Q: The target is the mRNA interferase MazF from Paenibacillaceae: MDKDPEISEIWTARIYFKGKVGKNKPRPVLIINFQEESGEYTIQEITSVKPKDPPTYYDGFKKVIEKWKESGLDEPSYVKCAPTNTHKVERVRLKDYIGITSEDDFEAIIEKIFDSRKLPK

The starting nanobody, numbered sequentially along its chain, is: EVQLVESGGGLVKPGGSLRLSCAASGFNIKFFPMFWFRQAPGKEREFVSAITMLGKTDYADSVKGRFTISRDNAKNSLYLQMNSLRAEDTAVYYCVTEQIIGVEPVTYWGQGTLVTVSS

This is the structural model for those sequences.
């Protein structure tokens, strides 16, 4: 019986993008909230694609996971902090436990996630 | 369900002290920013203090040096120590948190506790 996701953990998730055919591969996500009444999780996408130099507009929403290795990730990784990278999902979409972010990383990521909502300009 | 329950309000003379408490349930405060706001009669709610997950604090200018916010994650509780109270501190004090649920931020408010500073 798999453990249940907890806030600050990294899991793989099946996220279905509109119009995407090859959406079967689970992707790493950060658990940022859980609603007890509905049983739904709020998750944020993780990518290993580093910001470009010079950075694109979307690179401005990436937050590095400083202790990525300790968090169970195989390579340097970033949380995509824009609202479009946030998803509300049921437990069934969360497949495998990867690890847990450090407290410092999690706070910095959450700050970026909140700041991203305040920054349409 | 998320609930925030304030306590510790009351009547106090100017220069006195009070300690407010907020018991949280339905979520773990460890992972969320926590706030105190207040609302004086006939006025809008105003920011008093904030504390981050890792304990970084912020204060409204009007309360700096007199009020201290703290949290106790083991008790899932938030506190506001109020010293050197003044008549203008009279207000209903609210415990507040912000969460991301899906795409949008959601703000949760307690029911408030009344602080009256009067001779």
């Amino acid at each position: 019986m798999d453990k249940d996701p907890e806030i600050s953990e990294i899991w793989t998730a099946r996220i279905y993008f509109k119009g995407k055919v090859g959406k079967n591969k689970p992707r790493p996500v950060l658990i940022i909230n859980f609603q007890e009444e509905s049983g739904e999780y709020t998750i944020q996408e993780i990518t290993s694609v580093k910001p470009k130099d010079p950075p694109t507009y979307y690179d401005g929403f990436k937050k590095v996971i400083e202790k990525w290795k300790e968090s169970g990730l195989d390579e340097p990784s970033y949380v995509k902090c824009a609202p479009t990278n946030t998803h509300k999902v049921e437990r069934v979409r969360l497949k495998d436990y990867i690890g847990i972010t450090s407290e410092d990383d999690f706070e910095a990521i959450i700050e970026k996630i909140f700041d991203s909502r305040k920054l349409p300009k | 369900e998320v609930q925030l329950v304030e306590s510790g309000g009351g009547l106090v003379k100017p220069g006195g002290s009070l300690r407010l408490s907020c018991a949280a349930s339905g979520f773990n405060i460890k992972f969320f920013p926590m706030f105190w706001f207040r609302q004086a009669p006939g006025k809008e709610r105003e920011f008093v203090s904030a504390i981050t997950m890792l304990g970084k604090t912020d204060y409204a200018d009007s309360v700096k040096g007199r009020f201290t916010i703290s949290r106790d994650n083991a008790k899932n509780s938030l506190y506001l120590q109020m010293n050197s109270l003044r008549a203008e501190d009279t207000a209903v004090y609210y415990c507040v948190t912000e969460q991301i649920i899906g795409v949008e931020p959601v703000t949760y408010w307690g029911q408030g506790t009344l602080v009256t500073v009067s001779s």

A: Every effect on binding here is predicted from computed structures, not measured.

Q: What do Phe32Met in CDR1 and Gln99Leu and Ile100Val in CDR3 do?

A: The modelled interface deteriorates sharply, so the starting design remains the reference. There, Phe32 contacts target Ile7 and Asn33, Gln99 hydrogen-bonds to that asparagine, and Ile100 nestles against target Ile32, Ile113, Phe114 and Arg117. The mutant cannot be placed reliably, and no single mutation can be blamed.

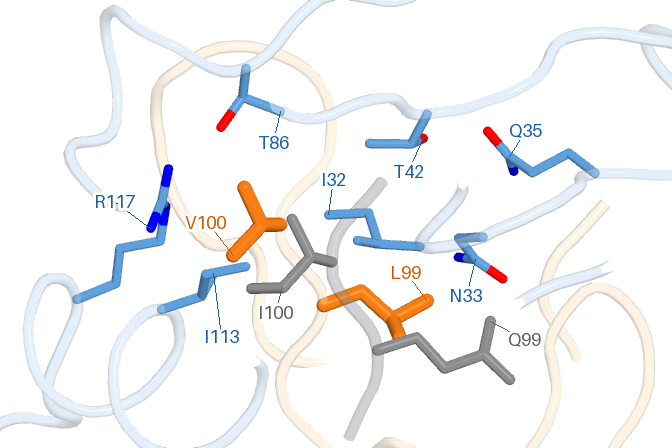
Ile100Val and Gln99Leu, with old side chains gray and new ones orange, near target Ile32, Asn33 and Arg117 in blue. The close-ups each come from a single predicted structure, whose polar contacts are dashed; the text counts only contacts that most of the models share.

Q: And Thr52Ile in CDR2 with Ile101Tyr in CDR3?

A: This design is less likely to bind, by the model. Tyr101 keeps the contact with target Gln35 and adds Asn33, but isoleucine cannot supply Thr52's hydrogen bond to target Glu107, a plausible cost.

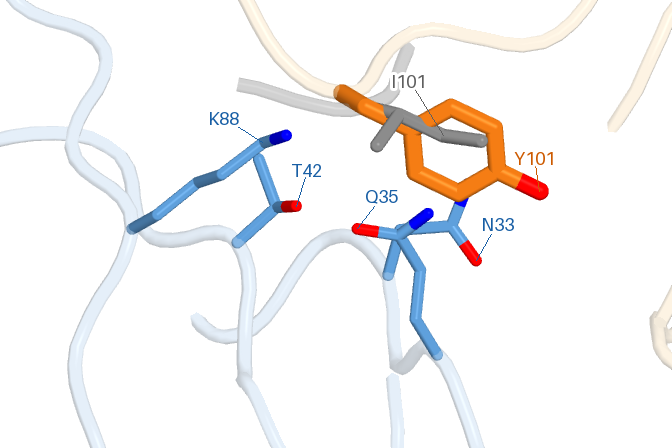
Ile101Tyr beside target Asn33 and Gln35.

Q: What about Phe32Thr, Ile100Thr and Ile101Asp?

A: By the model, binding becomes far less likely. Three hydrophobic contact residues turn polar at once, perhaps removing too much packing, though there is no dependable pose to inspect.

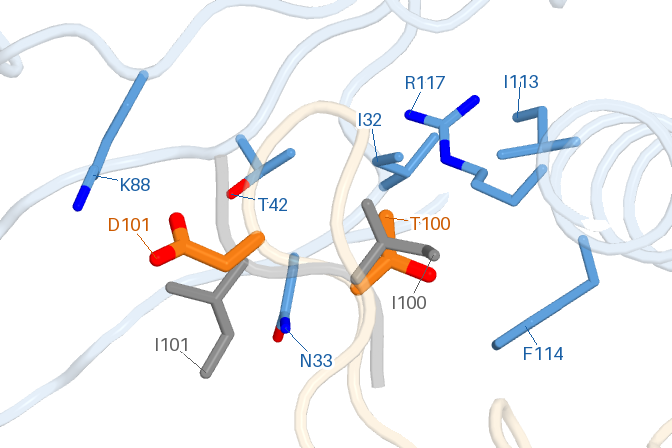
Ile100Thr and Ile101Asp overlaid on the reference pose, near target Ile32, Lys88 and Phe114.

Q: How does Phe32Trp fare with Tyr108Pro in CDR3?

A: The modelled interface holds about level, and the reference stays. The larger Trp32 ring trades target Ile7 for Ile32, Ile110 and Phe114. Tyr108 only grazes target Gln35, so proline has little contact to lose.

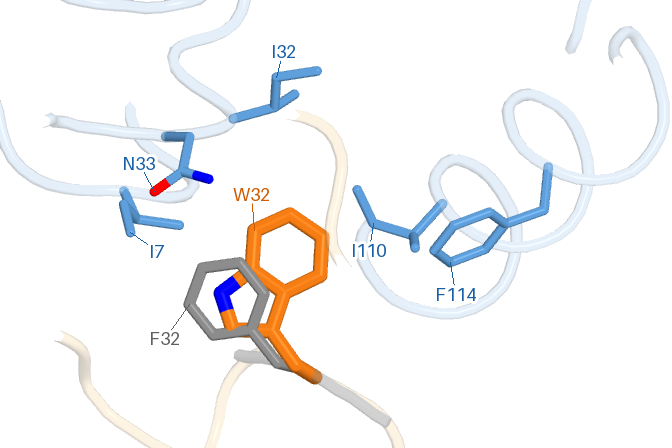
Phe32Trp among target Ile7, Ile32, Ile110 and Phe114.

Q: And Phe32Leu alone?

A: The modelled interface deteriorates. Leucine loses the contacts with target Ile7 and Asn33 and finds no lasting replacement, suggesting that this position needs an aromatic ring's reach as well as hydrophobicity.

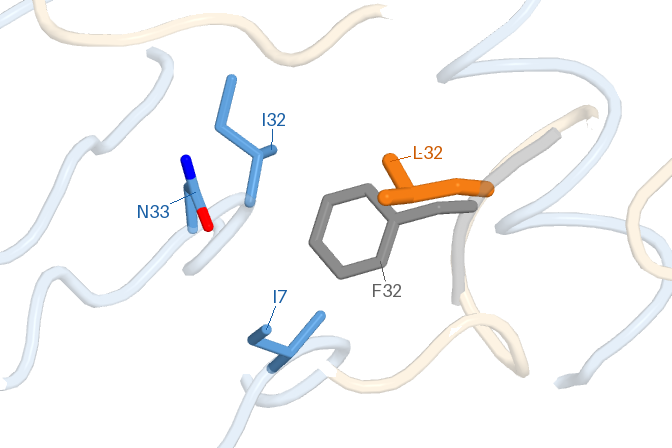
Phe32Leu near target Ile7 and Asn33.

Q: What if Phe32Trp comes with Ile100Thr and Ile101Leu?

A: The design is much less likely to bind, by the model, and has no trustworthy pose. Since Trp32 is tolerated in another combination, suspicion falls on CDR3, especially a small, polar threonine facing a largely hydrophobic patch.

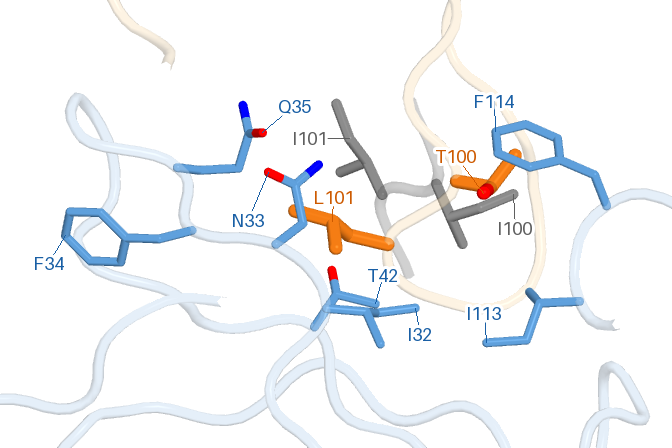
Ile100Thr and Ile101Leu overlaid on the reference pose, near target Ile32, Gln35 and Phe114.

Q: What does Met53His do in CDR2?

A: It makes the modelled interface deteriorate greatly. Histidine still touches target Phe106 and Glu107, but binder Leu54 loses its backbone hydrogen bond to that glutamate. A rigid, polar ring may seat the loop less well than flexible methionine.

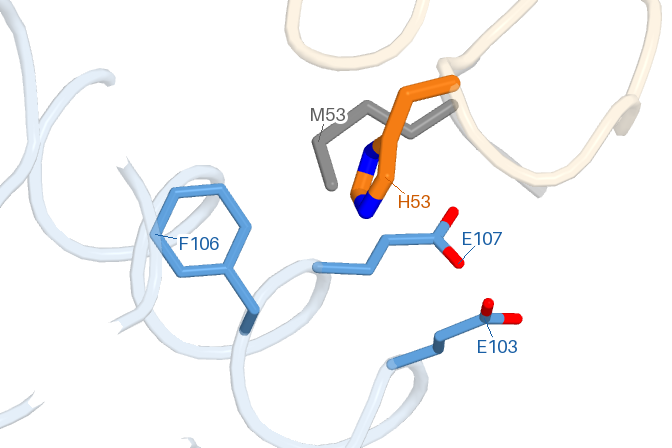
Met53His beside target Phe106 and Glu107.

Q: And Val103Pro in CDR3?

A: The modelled interface improves, making this the reference. Proline keeps the backbone hydrogen bond to target Arg117 but gives up valine's contact with target Pro83. The contacts don't explain the gain; proline may stiffen the loop in a suitable shape.

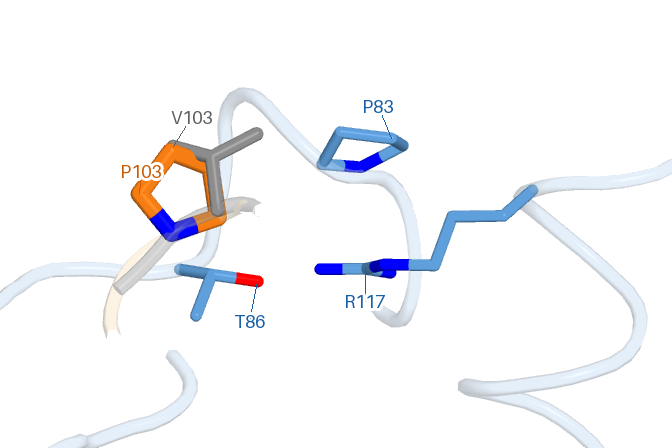
Val103Pro near target Pro83 and Arg117.

Q: How about Leu54Arg in CDR2?

A: Binding is far less likely, by the model. Leucine lies against target Glu103, Asp104 and Glu107. Arginine forms a salt bridge with target Glu111, but leaves the first two and loses the backbone hydrogen bond to Glu107. Matching this acidic helix's charge apparently cannot make up for that fit.

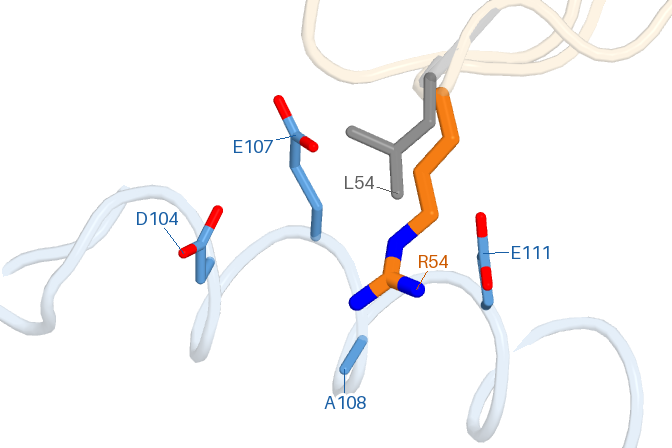
Leu54Arg near target Glu107 and Glu111, with the old binder superimposed on the new pose.

Q: What happens with Ile100Leu?

A: The modelled interface deteriorates. Leucine keeps all of isoleucine's partners and even adds a backbone hydrogen bond to target Thr42, so the contacts offer no explanation. Isoleucine's branching close to the backbone may fit better.

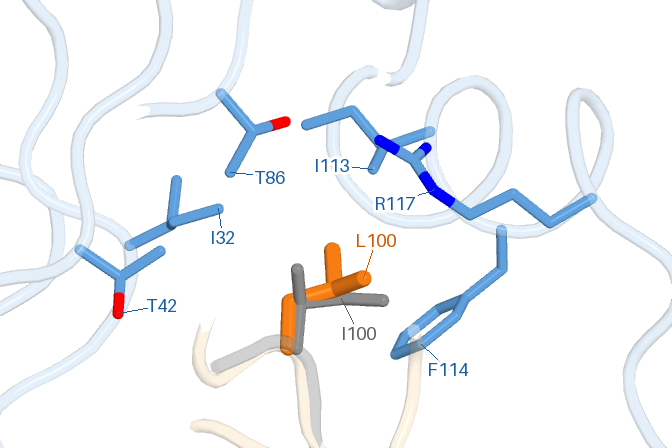
Ile100Leu among target Ile32, Thr42, Phe114 and Arg117.

Q: And Ile101Leu with Pro103Tyr?

A: The pair leaves the design less likely to bind, by the model. Leu101 still meets target Gln35 and Tyr103 reaches target Pro83, while the backbone hydrogen bond to target Thr42 moves from binder Gly102 to Leu101. Losing proline's rigidity could matter, but neither mutation is isolated.

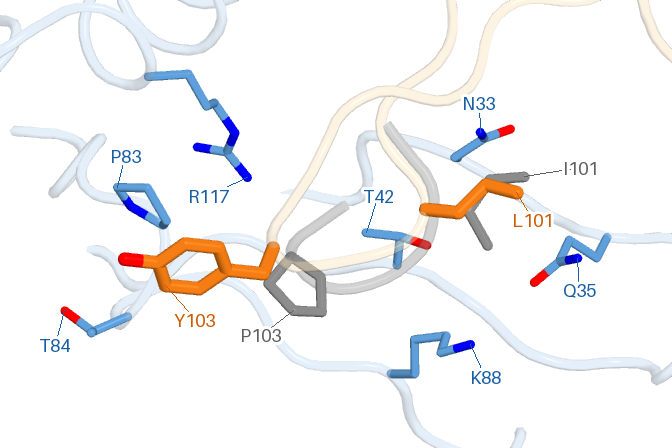
Ile101Leu and Pro103Tyr near target Gln35, Thr42 and Pro83.

Q: What about Leu54Gly with Glu98Pro in CDR3?

A: The modelled interface improves, and both mutations enter the reference. Gly54 sheds leucine's packing but retains the backbone hydrogen bond to target Glu107. Pro98 rests on target Phe114 as glutamate does, while binder Phe35 and Ile100 gain target Pro120 and Leu119, respectively. An uncharged ring may suit that hydrophobic surface, though the credit cannot be divided.

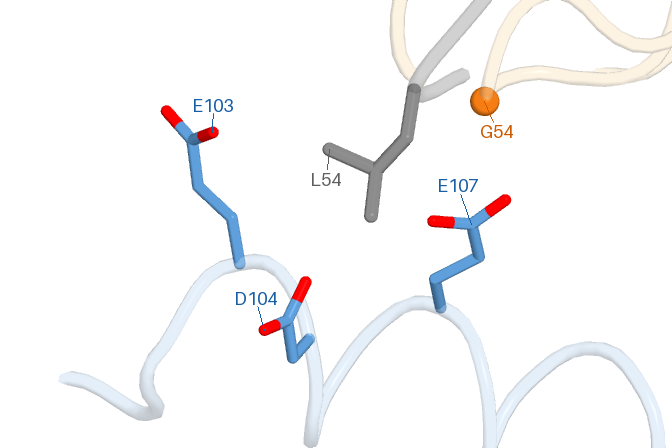
Leu54Gly beside target Glu103, Asp104 and Glu107.

Q: How do Met53Leu, Gly54Leu and Ile101Val fare?

A: By the model, this design is more likely to bind, and it becomes the reference. Leu53 keeps methionine's contacts with target Phe106, Glu107 and Ile110 and adds a backbone hydrogen bond to Glu107, which binder Thr52 also bonds again. Leu54 recovers its packing, and Val101 still touches target Gln35. A better-seated CDR2 may explain the joint gain.

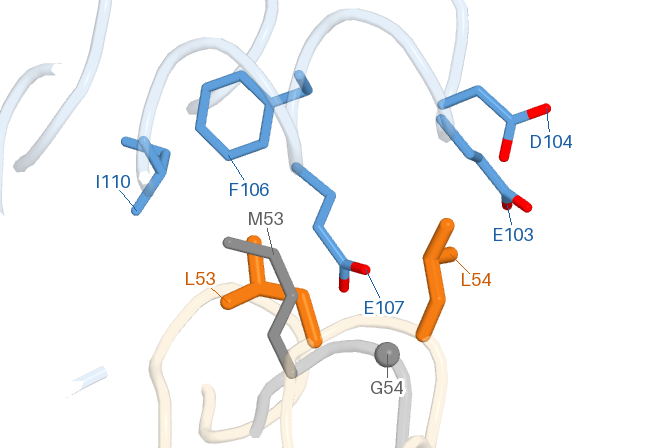
Met53Leu and Gly54Leu against target Asp104, Phe106, Glu107 and Ile110.

Q: And Phe31Trp and Phe35Ile in CDR1, with Leu53Val?

A: Together they make the modelled interface deteriorate. Trp31 keeps target Ile7 and Phe106, but Ile35 loses target Lys121 and Val53 loses target Phe106. The pose shifts, and binder Thr52's hydrogen bond disappears. The two smaller side chains may lack reach.

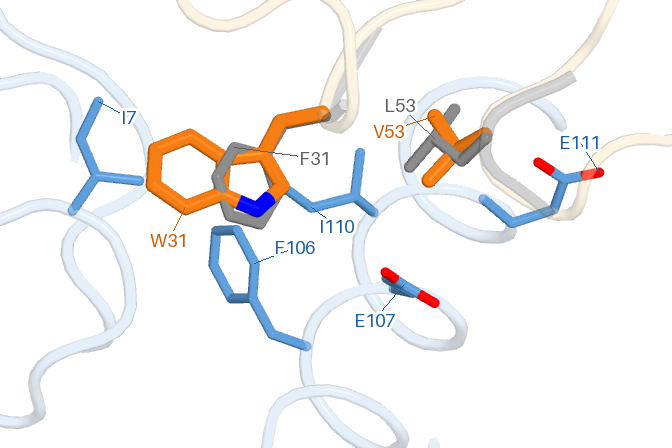
Leu53Val and Phe31Trp near target Ile7, Phe106 and Glu107, with the old binder superimposed on the new pose.

Q: What does Gln99Ser do alone?

A: The design becomes far less likely to bind, by the model. Glutamine's hydrogen bond to target Asn33 is lost, probably because serine is too short, and binder residues 31 to 33 each lose a contact too.

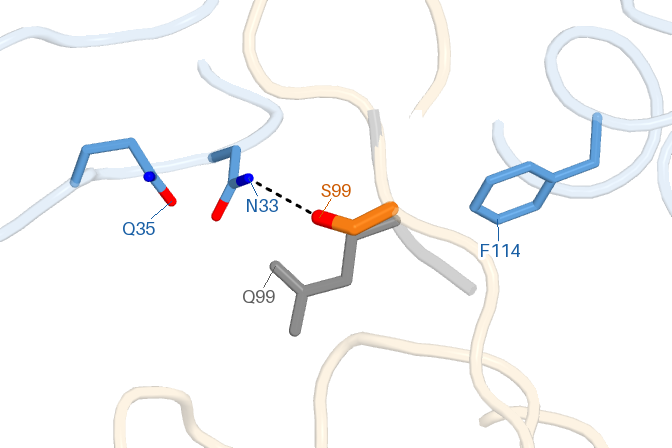
Gln99Ser near target Asn33 and Gln35.

Q: And Ile100Glu with Val101Leu?

A: The modelled interface deteriorates severely, with no credible pose. In the reference, Val101 touches target Gln35, and Ile100 lies among target Ile32, Phe114, Arg117 and Leu119. Burying a charge in that cluster is probably costly despite the arginine, although both mutations could contribute.

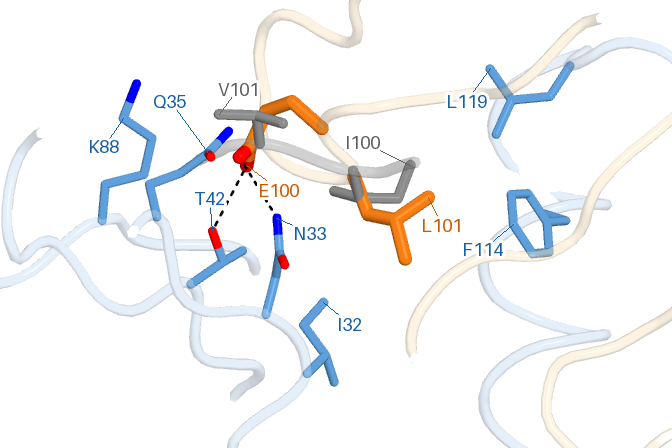
Ile100Glu and Val101Leu near target Ile32, Gln35, Phe114 and Leu119.

Q: What about Leu53Ala?

A: Binding is much less likely, by the model. Alanine only brushes target Glu107, losing leucine's backbone hydrogen bond there and its packing against target Phe106 and Ile110. A methyl group seems too small for this space.

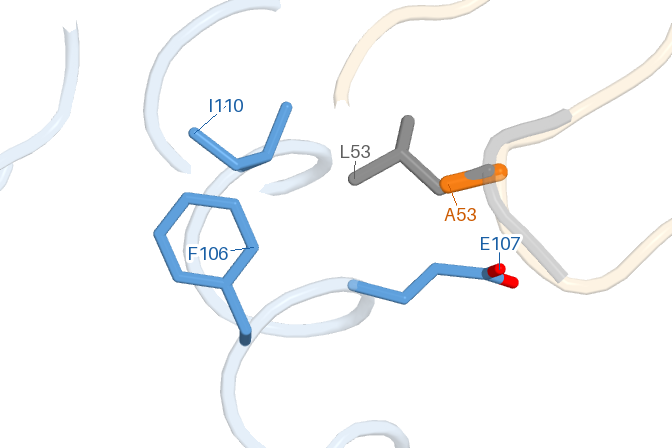
Leu53Ala beside target Phe106, Glu107 and Ile110.

Q: How about Pro33Ile in CDR1, Lys56Arg in CDR2 and Val101Asp?

A: The modelled interface is about as good as before, so the reference stands. Ile33 keeps proline's contacts with target Phe114 and Lys121. Asp101 gains a salt bridge to target Lys88, while Arg56 loses lysine's bridge to target Glu107 and binder Leu53 loses some packing. These changes may cancel.

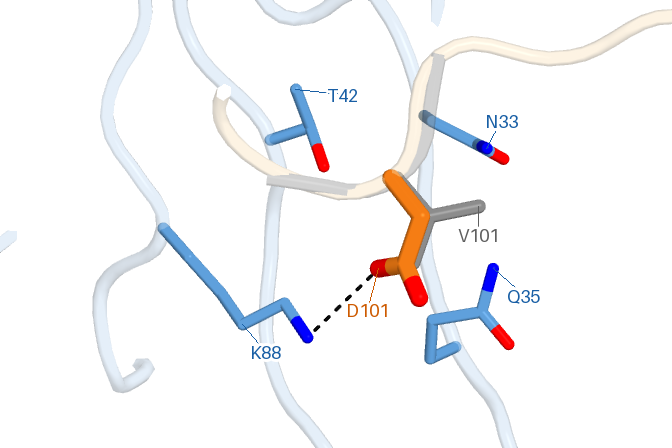
Val101Asp near target Gln35 and Lys88.

Q: Which design is best overall?

A: The one carrying Met53Leu, Glu98Pro, Ile101Val and Val103Pro, with Leu54 restored. By the model, it is far more likely to bind than the starting design, and its interface is predicted with confidence.

Its sequence is: EVQLVESGGGLVKPGGSLRLSCAASGFNIKFFPMFWFRQAPGKEREFVSAITLLGKTDYADSVKGRFTISRDNAKNSLYLQMNSLRAEDTAVYYCVTPQIVGPEPVTYWGQGTLVTVSS

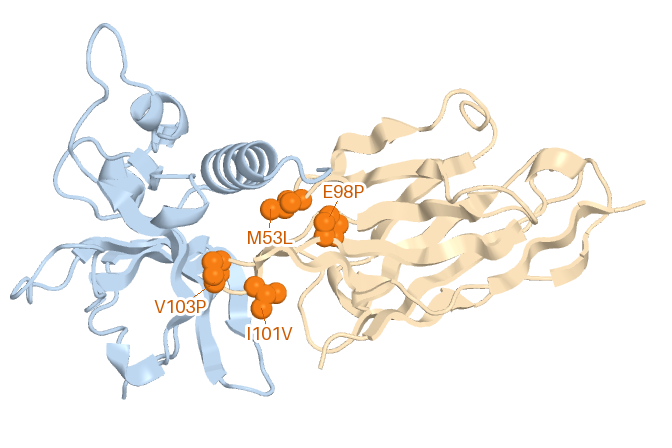
The whole final complex, with the target pale blue, the binder pale orange and side chains that differ from the start as orange spheres.

Q: What does this target want from a binder?

A: In CDR3, the predictions favor isoleucine at 100 against target Ile32 and Phe114, and glutamine at 99 to reach target Asn33. Proline is favored at 103, and possibly at 98, while 101 appears more permissive. In CDR2, they favor leucine at 53 against target Phe106 and Ile110, with the loop's hydrogen bonds converging on target Glu107. In CDR1, they favor an aromatic ring at 32.

They argue against alanine or histidine at binder position 53, arginine at 54, serine at 99, leucine at 32 or 100, and probably polar residues at 100. An added salt bridge is no guarantee of better predicted binding when existing packing and hydrogen bonds are lost.